Designing an antibody Fv against a DUF4031 protein from Cupriavidus

The surface this binder covers is a patch of helix, strand and loop, rich in arginine and lysine, with several tryptophans among them. It belongs to a DUF4031 domain-containing protein from Cupriavidus sp. USMAA2-4, and the sequence here may be just one domain of it. Every structure and outcome below is a computational prediction, and nothing comes from an assay.

Target sequence: MAIYVDDECIPWRGKQWCHLVADSLTELHEFARRLGLRRTWFQERSVYPHYDVTVSVRDKALTLGASMGDRSTIITCAKQLKAELYAERIAVPQS

Starting Fv: VH: QVQLKESGPGLVAPSQSLSITCTVSGFSLTDYDVNWVRQPPGKGLEWLGMIEYNGDTSYNSALKSRLSISKDNSKSQVFLKMNSLHTDDTARYYCAREDRYAMGYWGQGTTLTVSS VL: DIQMTQSPASLSASVGETVTITCRASGNIYEFLAWYQQKQGKSPQLLVYYGSSLADGVPSRFSGSGSGTQYSLKINSLQPEDFGSYYCQHMSHDTTTFGGGTKLEIK

Predicted complex (target, then binder):
């Protein structure tokens, strides 16, 4: 299991926001459900796909088994997630 | 511009079934979850259920046995069906698009009266 | 499942007063809480999401606060258009729960 959160703590609308990523979409979405997040909150179309979490939700994530990730770890995970999203899109065509 | 509009039968007899349609515009049902909420006259809001962008559904546990939510993505329509109606089901029924962490866009609602 | 207890159920106030409405969760909801305003005969409108973030177009006299299990909506300097009903709402991955509502009436 490899779930990561960062400490970027970006201020937005009165909250501090961090990123949640993982080694795979399956791991990420299963962990996010345990945090209480909905699938549509996933930033699928971002340059770096992720969930946004506040510091309080990040602290919950760490309690549930996530690790702090440095910037290179977050970017590496996000790139892998993006590659996985592209593969899913071309494997299940819609008409 | 994001819009949702509910349409339904208005008046239905007890024990019959309800079918309400939510027609949406300004967004794709493949990108957003849609929730159903009702409000009896003079009372508060009650969540009924939702249909996710991928078609998965979740329901209020107290009403689950009588509810069915479905959608047609190509027609931009979400459907609420409720069986075995009671007079207590008299309410205004809303559909709402879930935006991140909340329901940001609501329809005007449609009133259902269950009466003999 | 999380239960939401909203208080008071009704409140009378005058224009210019400050009021506070509270919502208590049966467990930690990690600020996944929204506030809605509903004027008589109208659909609910989002005021606050994620505990304290104001929705676009909402006047700054509205503020949300809280953490853990206790949350509040404060309305400073009430205006005539603020009278109506207010609801808190918690949202989890597969469930949504509204508070019982607060009817805010002009005194």
């Amino acid at each position: 299991m490899a779930i990561y959160v960062d400490d970027e703590c970006i201020p937005w609308r009165g909250k501090q926001w961090c990123h949640l990523v993982a080694d795979s979409l399956t791991e990420l979405h299963e962990f996010a459900r345990r945090l209480g997040l909905r699938r549509t909150w996933f930033q699928e179309r971002s340059v770096y796909p992720h969930y946004d979490v506040t510091v309080s939700v990040r602290d919950k994530a760490l309690t549930l088994g996530a690790s702090m990730g440095d910037r290179s770890t977050i970017i590496t995970c996000a790139k892998q997630l993006k590659a996985e999203l592209y593969a899913e899109r071309i494997a299940v065509p819609q008409s | 511009q994001v819009q949702l509009k509910e349409s339904g039968p208005g008046l239905v007899a007890p024990s019959q079934s309800l079918s309400i349609t939510c027609t949406v515009s300004g967004f794709s049902l493949t990108d957003y979850d849609v929730n159903w909420v009702r409000q009896p006259p003079g009372k508060g809001l009650e969540w009924l259920g939702m249909i996710e962008y991928n078609g998965d559904t979740s329901y209020n546990s107290a009403l689950k046995s009588r509810l069915s939510i479905s959608k047609d993505n190509s027609k931009s329509q979400v459907f609420l069906k409720m069986n075995s109606l009671h007079t207590d089901d008299t309410a205004r029924y809303y559909c709402a698009r879930e935006d991140r962490y909340a329901m940001g866009y609501w329809g005007q609602g449609t009133t259902l009266t269950v009466s003999s | 499942d999380i239960q939401m207890t909203q208080s008071p159920a009704s409140l009378s106030a005058s224009v210019g007063e400050t009021v506070t409405i509270t919502c208590r969760a049966s467990g930690n909801i990690y600020e996944f809480l929204a506030w809605y305003q509903q004027k008589q005969g109208k659909s609910p409108q989002l005021l606050v999401y994620y505990g304290s973030s104001l929705a676009d177009g909402v006047p700054s006299r509205f503020s949300g606060s809280g953490s853990g299990t206790q949350y509040s909506l404060k309305i400073n300097s009430l205006q005539p258009e603020d009278f109506g009903s207010y609801y808190c709402q918690h949202m989890s991955h597969d469930t949504t729960t509204f508070g019982g509502g607060t009817k805010l009436e002009i005194k």

Binder residues carry H: for the heavy chain or L: for the light chain, and target residues have no prefix. Numbering is sequential along each chain, with no antibody scheme applied. At each step a script makes replacements in the reference, meaning the best design so far, which to begin with is the starting Fv.

Step 1 combines H:Arg100Tyr and L:Glu31Asn. H:Arg100, in CDR-H3, lies against Trp41, hydrogen-bonds to Gln43 and forms a salt bridge with Asp52, while L:Glu31, in CDR-L1, forms a salt bridge with Lys15. All told, the variant is predicted to bind much more weakly, and it is dropped. Its placement on the target is too uncertain to read contacts from. Both replacements remove a charge that had an opposite partner, which is a plausible cause, but this step cannot divide the blame.

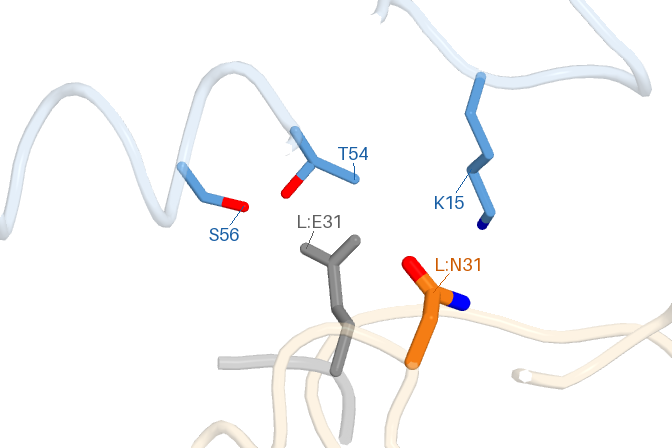
L:Glu31Asn near Lys15, Thr54 and Ser56, with the old side chain gray, the new one orange and target residues blue. Here and below, any dashes link polar atoms that lie close in one sampled model; only those that persist from model to model count as bonds in the text.

Step 2 tries L:Glu31Ser alone, at the same partner of Lys15. As a variant of the reference, it is a far weaker binder in the prediction and is discarded. Again no reliable bound arrangement emerges. Serine is short and neutral, so the likely problem is the missing salt bridge. Changing this position is evidently enough to unsettle the modelled complex, even with H:Arg100 intact.

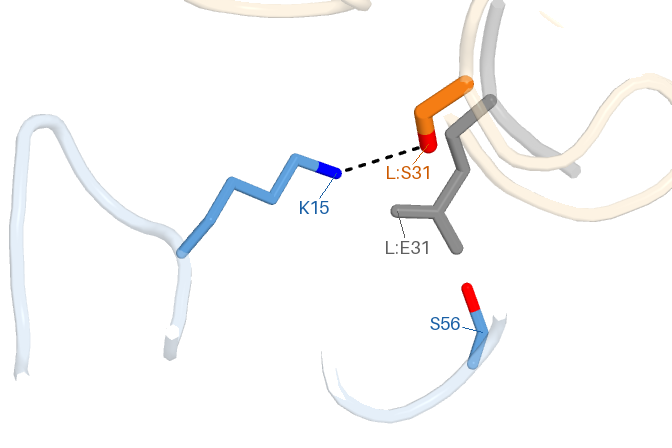
L:Glu31Ser with Lys15 and Ser56.

Step 3 is H:Tyr101Glu, at a CDR-H3 ring that rests against Trp17 and Trp41. Honestly, the mutant looks like a big setback for predicted binding, and the tyrosine stays. The model cannot settle on how this variant sits. An acid might seem a natural match for such a basic target, but the local partners are tryptophans. Glutamate probably gives up the aromatic packing and puts a charge where it is costly to shed water.

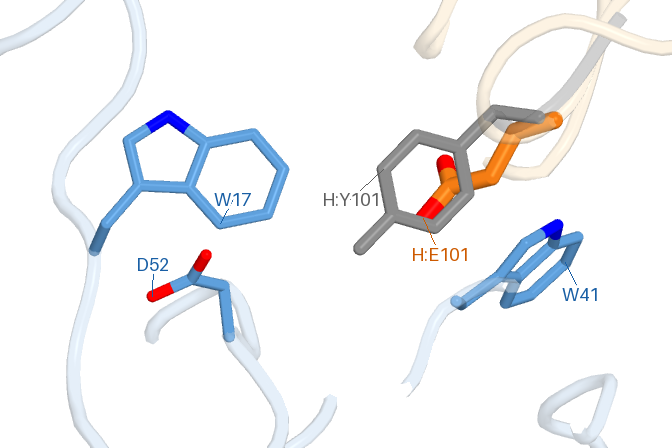
H:Tyr101Glu with Trp17, Trp41 and Asp52.

Step 4 pairs H:Met50Leu with H:Glu98Tyr. Both original side chains lean on Arg38, and H:Glu98 also forms a salt bridge with it and a hydrogen bond to Trp41. Taken together, the replacements are computed to weaken binding greatly, so neither is kept. There is no trustworthy geometry to inspect. Swapping the counter-charge of Arg38 for a bulky ring is the obvious suspect, though the branched leucine could contribute too.

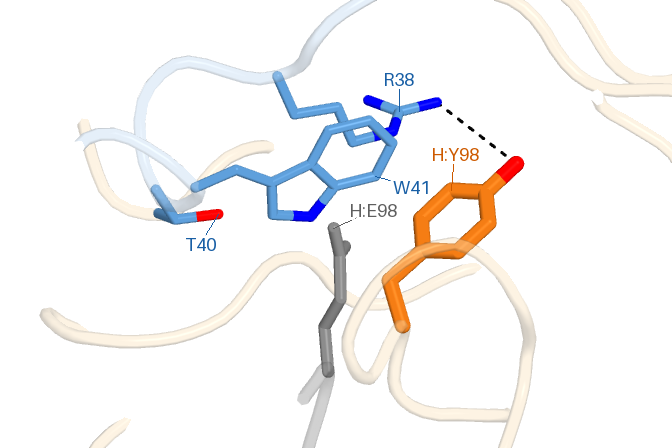
H:Glu98Tyr with Arg38, Thr40 and Trp41.

Step 5 moves to CDR-L3 with L:Met91Val and L:Ser92Asn. The methionine sits against Arg38 and Trp41, and the serine hydrogen-bonds to Arg38 through its own backbone. Set against the reference, this variant is expected to bind about equally well, so the reference stands. Valine touches the same residues, and asparagine keeps the backbone bond, which needs no particular side chain. Elsewhere, L:Ser52 picks up a hydrogen bond to Lys15 and L:Ser53 stops packing against Arg13. The local interactions survive, which probably explains the tie.

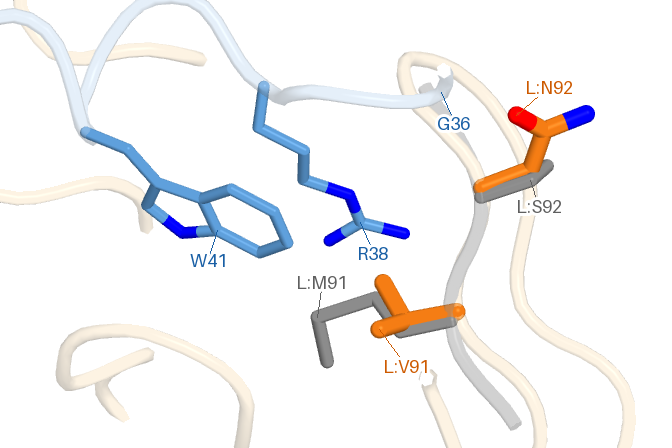
L:Met91Val and L:Ser92Asn with Gly36, Arg38 and Trp41.

Step 6 takes L:Met91Val by itself, again at the contact with Arg38 and Trp41. In terms of predicted binding, the mutant looks like a wash and is not adopted. Valine still reaches both residues, while L:His93 gains a hydrogen bond to the backbone of Arg33 and L:Tyr50 loses its bond to Thr54. A smaller nonpolar side chain seems to be sufficient here.

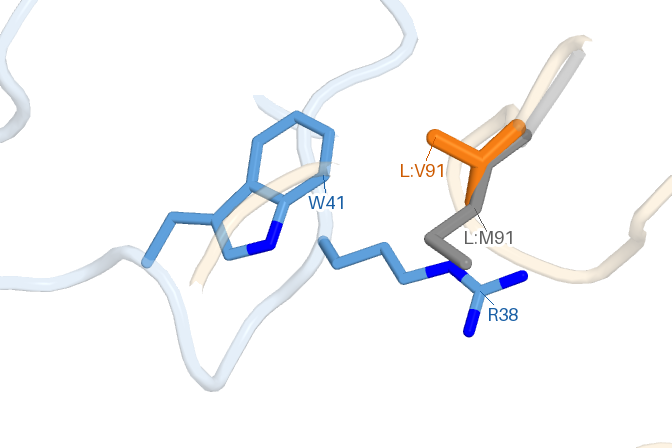
L:Met91Val with Arg38 and Trp41.

Step 7 is L:Ser52Lys, at a CDR-L2 serine that only grazes Lys15. Overall, the variant is modelled to bind no differently, and the serine stays. The lysine lies against Gly14 and hydrogen-bonds to its backbone. L:Tyr50 now packs against Lys15, while L:Ser53 loses its packing on Arg13. These exchanges may simply cancel, and a positive charge beside a basic loop could offset whatever the new bond offers.

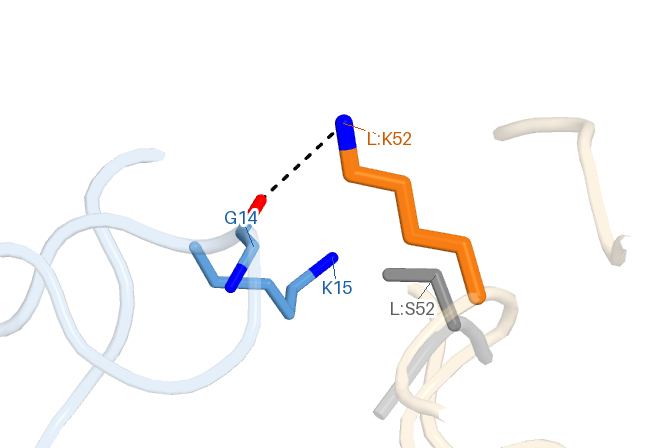
L:Ser52Lys with Gly14 and Lys15.

Step 8 tests L:Tyr49Asn. This framework tyrosine lies against Trp12 and hydrogen-bonds to Arg13. Next to the reference, the variant is an about equally effective binder by prediction, and it is not carried forward. Asparagine makes no lasting contact with the target, so those interactions disappear at no clear cost. They presumably contribute little, a reminder that a visible contact need not be an important one.

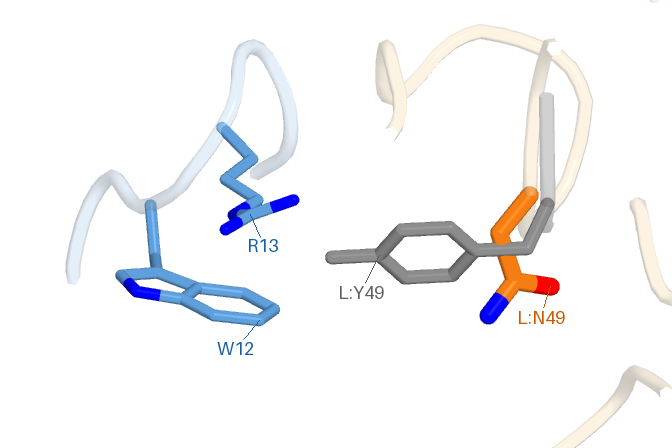
L:Tyr49Asn with Trp12 and Arg13.

Step 9 makes L:Ala55Thr, where the CDR-L2 alanine just brushes Arg13. Honestly, this one looks like a draw in computed binding, so the reference is unchanged. Threonine forms no stable contact with the target. The position is probably too peripheral for a little extra bulk and a hydroxyl to matter.

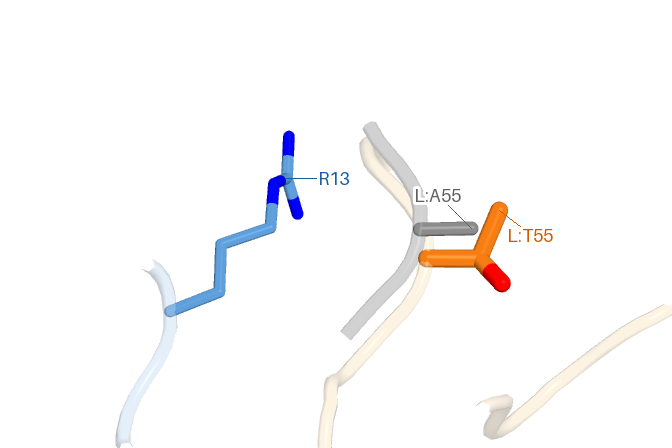
L:Ala55Thr with Arg13.

Step 10 returns to the methionine against Arg38 and Trp41 with L:Met91Ile. All told, predicted binding is about the same, and methionine is retained. Isoleucine keeps both partners, and Lys15 gains hydrogen bonds from L:Ser52 and the backbone of L:Tyr50, without evident benefit. Along with the valine result, this suggests that the site accepts aliphatic side chains of several shapes.

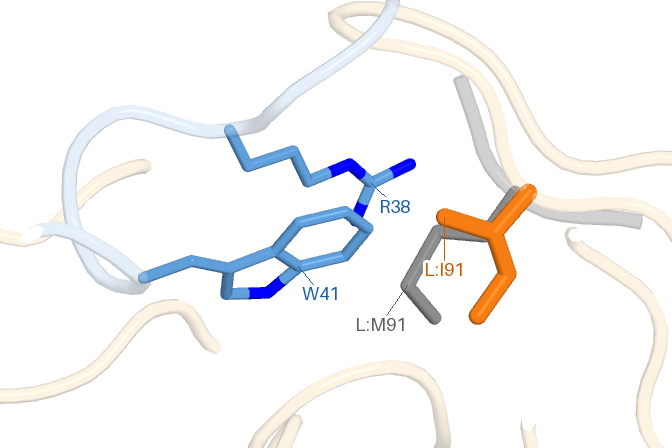
L:Met91Ile with Arg38 and Trp41.

Step 11 combines H:Asn35Ser and L:Ser92Tyr. The CDR-H1 asparagine hardly reaches Arg38, and the serine makes its backbone hydrogen bond to that same residue. As a variant of the reference, the pair is a stronger predicted binder, and it becomes the new reference. H:Ser35 has no persistent target contact, but L:Tyr92 lies against Gly36 and hydrogen-bonds to Lys60 and the backbone of Leu35. Arg38 now takes backbone hydrogen bonds from L:Met91 and L:His93, and H:Glu52 gains a salt bridge with Arg33. In exchange, H:Asp33 loses its hydrogen bond and packing with Thr40, and H:Met50 comes away from Arg38. The tyrosine's longer reach is an attractive explanation, but neither replacement is tested alone, so the credit belongs to the pair.

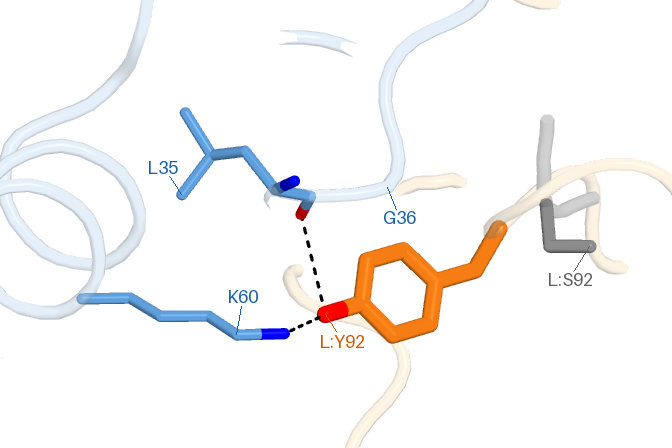
L:Ser92Tyr with Leu35, Gly36 and Lys60.

Step 12 is L:Tyr50Leu, in CDR-L2. In the new reference this tyrosine packs against Lys15, Trp17 and Thr54, hydrogen-bonds to Thr54, and bonds to Lys15 through its backbone. Honestly, the mutant looks like a large improvement in predicted binding, and it takes over as the reference. Leucine keeps the backbone bond and the contact with Trp17 but gives up the rest, while L:Glu31 now packs against Lys15. A shorter list of contacts does not by itself explain such a gain. One possibility is that the ring crowded this spot, and leucine covers Trp17 while letting Lys15 settle against its acidic partner.

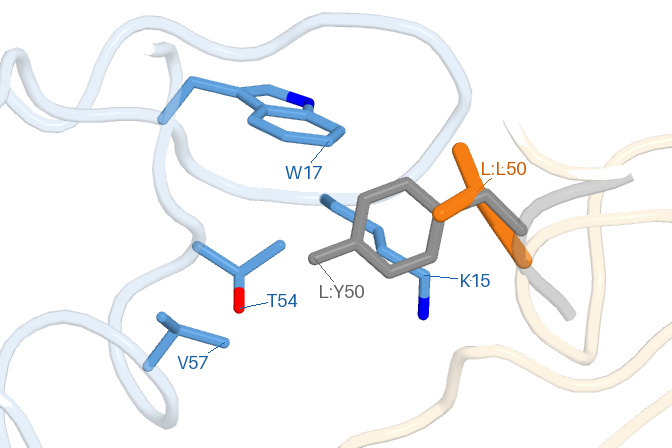
L:Tyr50Leu with Lys15, Trp17, Thr54 and Val57.

Step 13 tries L:Glu31Tyr, where the glutamate now both packs against Lys15 and forms the salt bridge. On balance, the variant is expected to bind far more weakly, and it is rejected. Tyrosine still lies against Lys15, but the ion pair is gone. Asparagine, serine and tyrosine differ widely in size, and every variant carrying one of them here fares badly, which points to the negative charge as what matters.

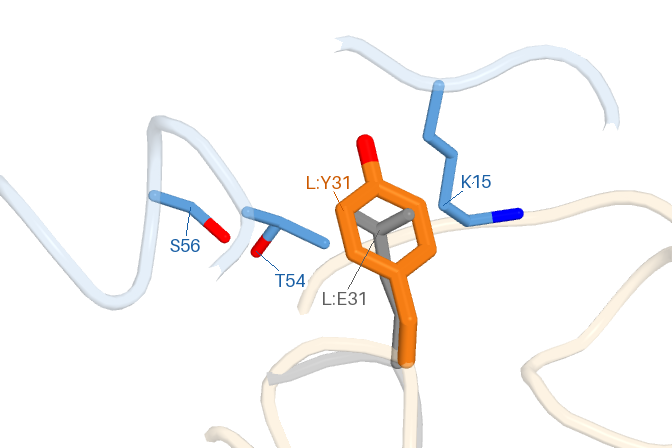
L:Glu31Tyr with Lys15, Thr54 and Ser56.

Step 14 is H:Asp56Tyr, at a CDR-H2 position with no regular contact with the target. Compared with the reference, it is an equally effective binder as far as the model can tell, and the aspartate stays. The tyrosine finds no partner either, so the position probably lies too far out for its chemistry to count.

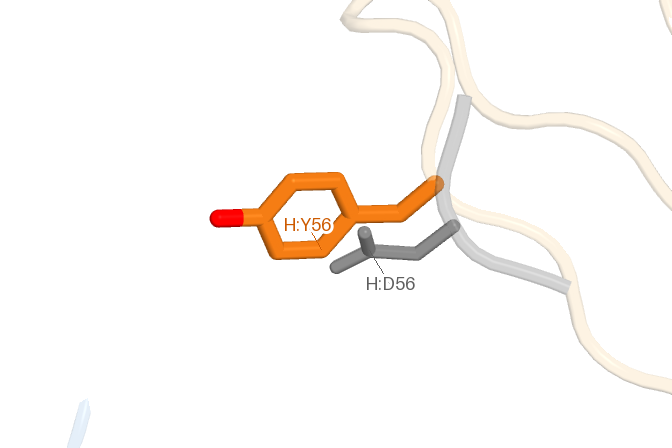
H:Asp56Tyr, with no target residue near enough to be drawn.

Step 15 makes H:Asp33Ser in CDR-H1, where the aspartate has been left only skimming Thr40. This mutant looks like an improvement in computed binding and becomes the reference. Serine touches Thr40 just as lightly, and the differences appear elsewhere. H:Asp31 regains the salt bridge with Arg45 that it had at the start, H:Met50 returns to Arg38, and H:Glu52 packs against Arg39. Meanwhile L:Phe32 loses contact with Leu37 and L:Asp94 loses a salt bridge with Arg33. The effect seems indirect: removing an acid with no charged partner on the target may let the neighboring heavy-chain loops sit better.

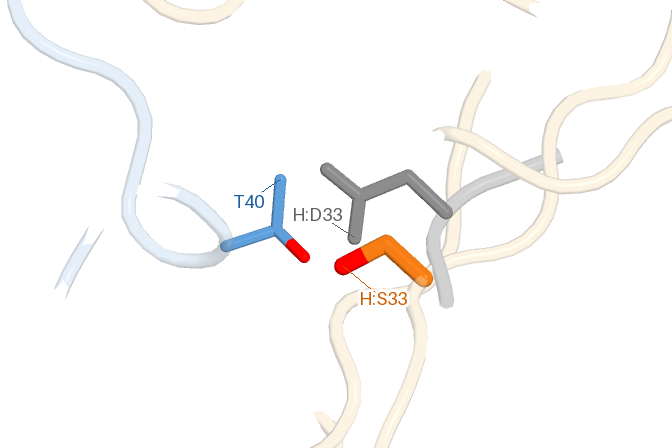
H:Asp33Ser with Thr40.

The best design overall carries H:Asp33Ser, H:Asn35Ser, L:Tyr50Leu and L:Ser92Tyr. It is predicted to bind far better than the starting Fv, and its interface is modelled with confidence.

Final Fv: VH: QVQLKESGPGLVAPSQSLSITCTVSGFSLTDYSVSWVRQPPGKGLEWLGMIEYNGDTSYNSALKSRLSISKDNSKSQVFLKMNSLHTDDTARYYCAREDRYAMGYWGQGTTLTVSS VL: DIQMTQSPASLSASVGETVTITCRASGNIYEFLAWYQQKQGKSPQLLVYLGSSLADGVPSRFSGSGSGTQYSLKINSLQPEDFGSYYCQHMYHDTTTFGGGTKLEIK

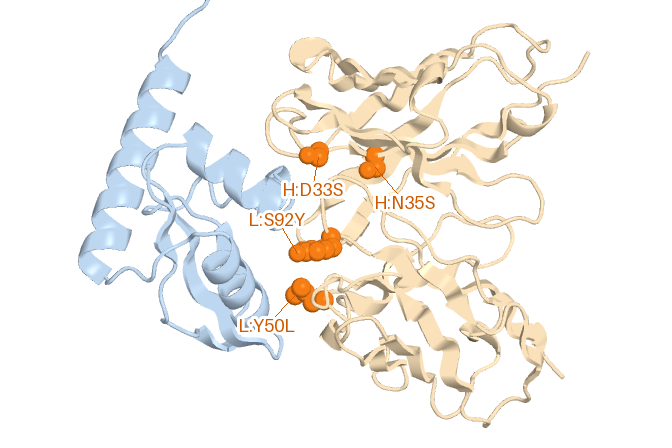
The whole final complex, with the target pale blue, the binder pale orange and the side chains that differ from the start shown as orange spheres.

So what does this target want? The predictions favor charges placed directly opposite their partners and nonpolar cover for the tryptophans. The clearest cases are the acid of L:Glu31 at Lys15 and the ring of H:Tyr101 against Trp17 and Trp41. H:Glu98 at Arg38 and H:Arg100 at Asp52 and Trp41 also look worth preserving, although each is only changed alongside another residue.

Around that core, the predictions prefer leucine to tyrosine at L:50 beside Trp17, and a small neutral serine to aspartate at H:33. They also favor L:Tyr92 reaching Leu35, Gly36 and Lys60, judged together with H:Ser35. Methionine, valine and isoleucine all serve at L:91, and the replacements tried at L:49, L:52, L:55 and H:56 make little difference. The things to avoid, by these predictions, are neutralizing L:Glu31, putting an acid against the tryptophans, and assuming that more negative charge or more contacts must help on this basic surface.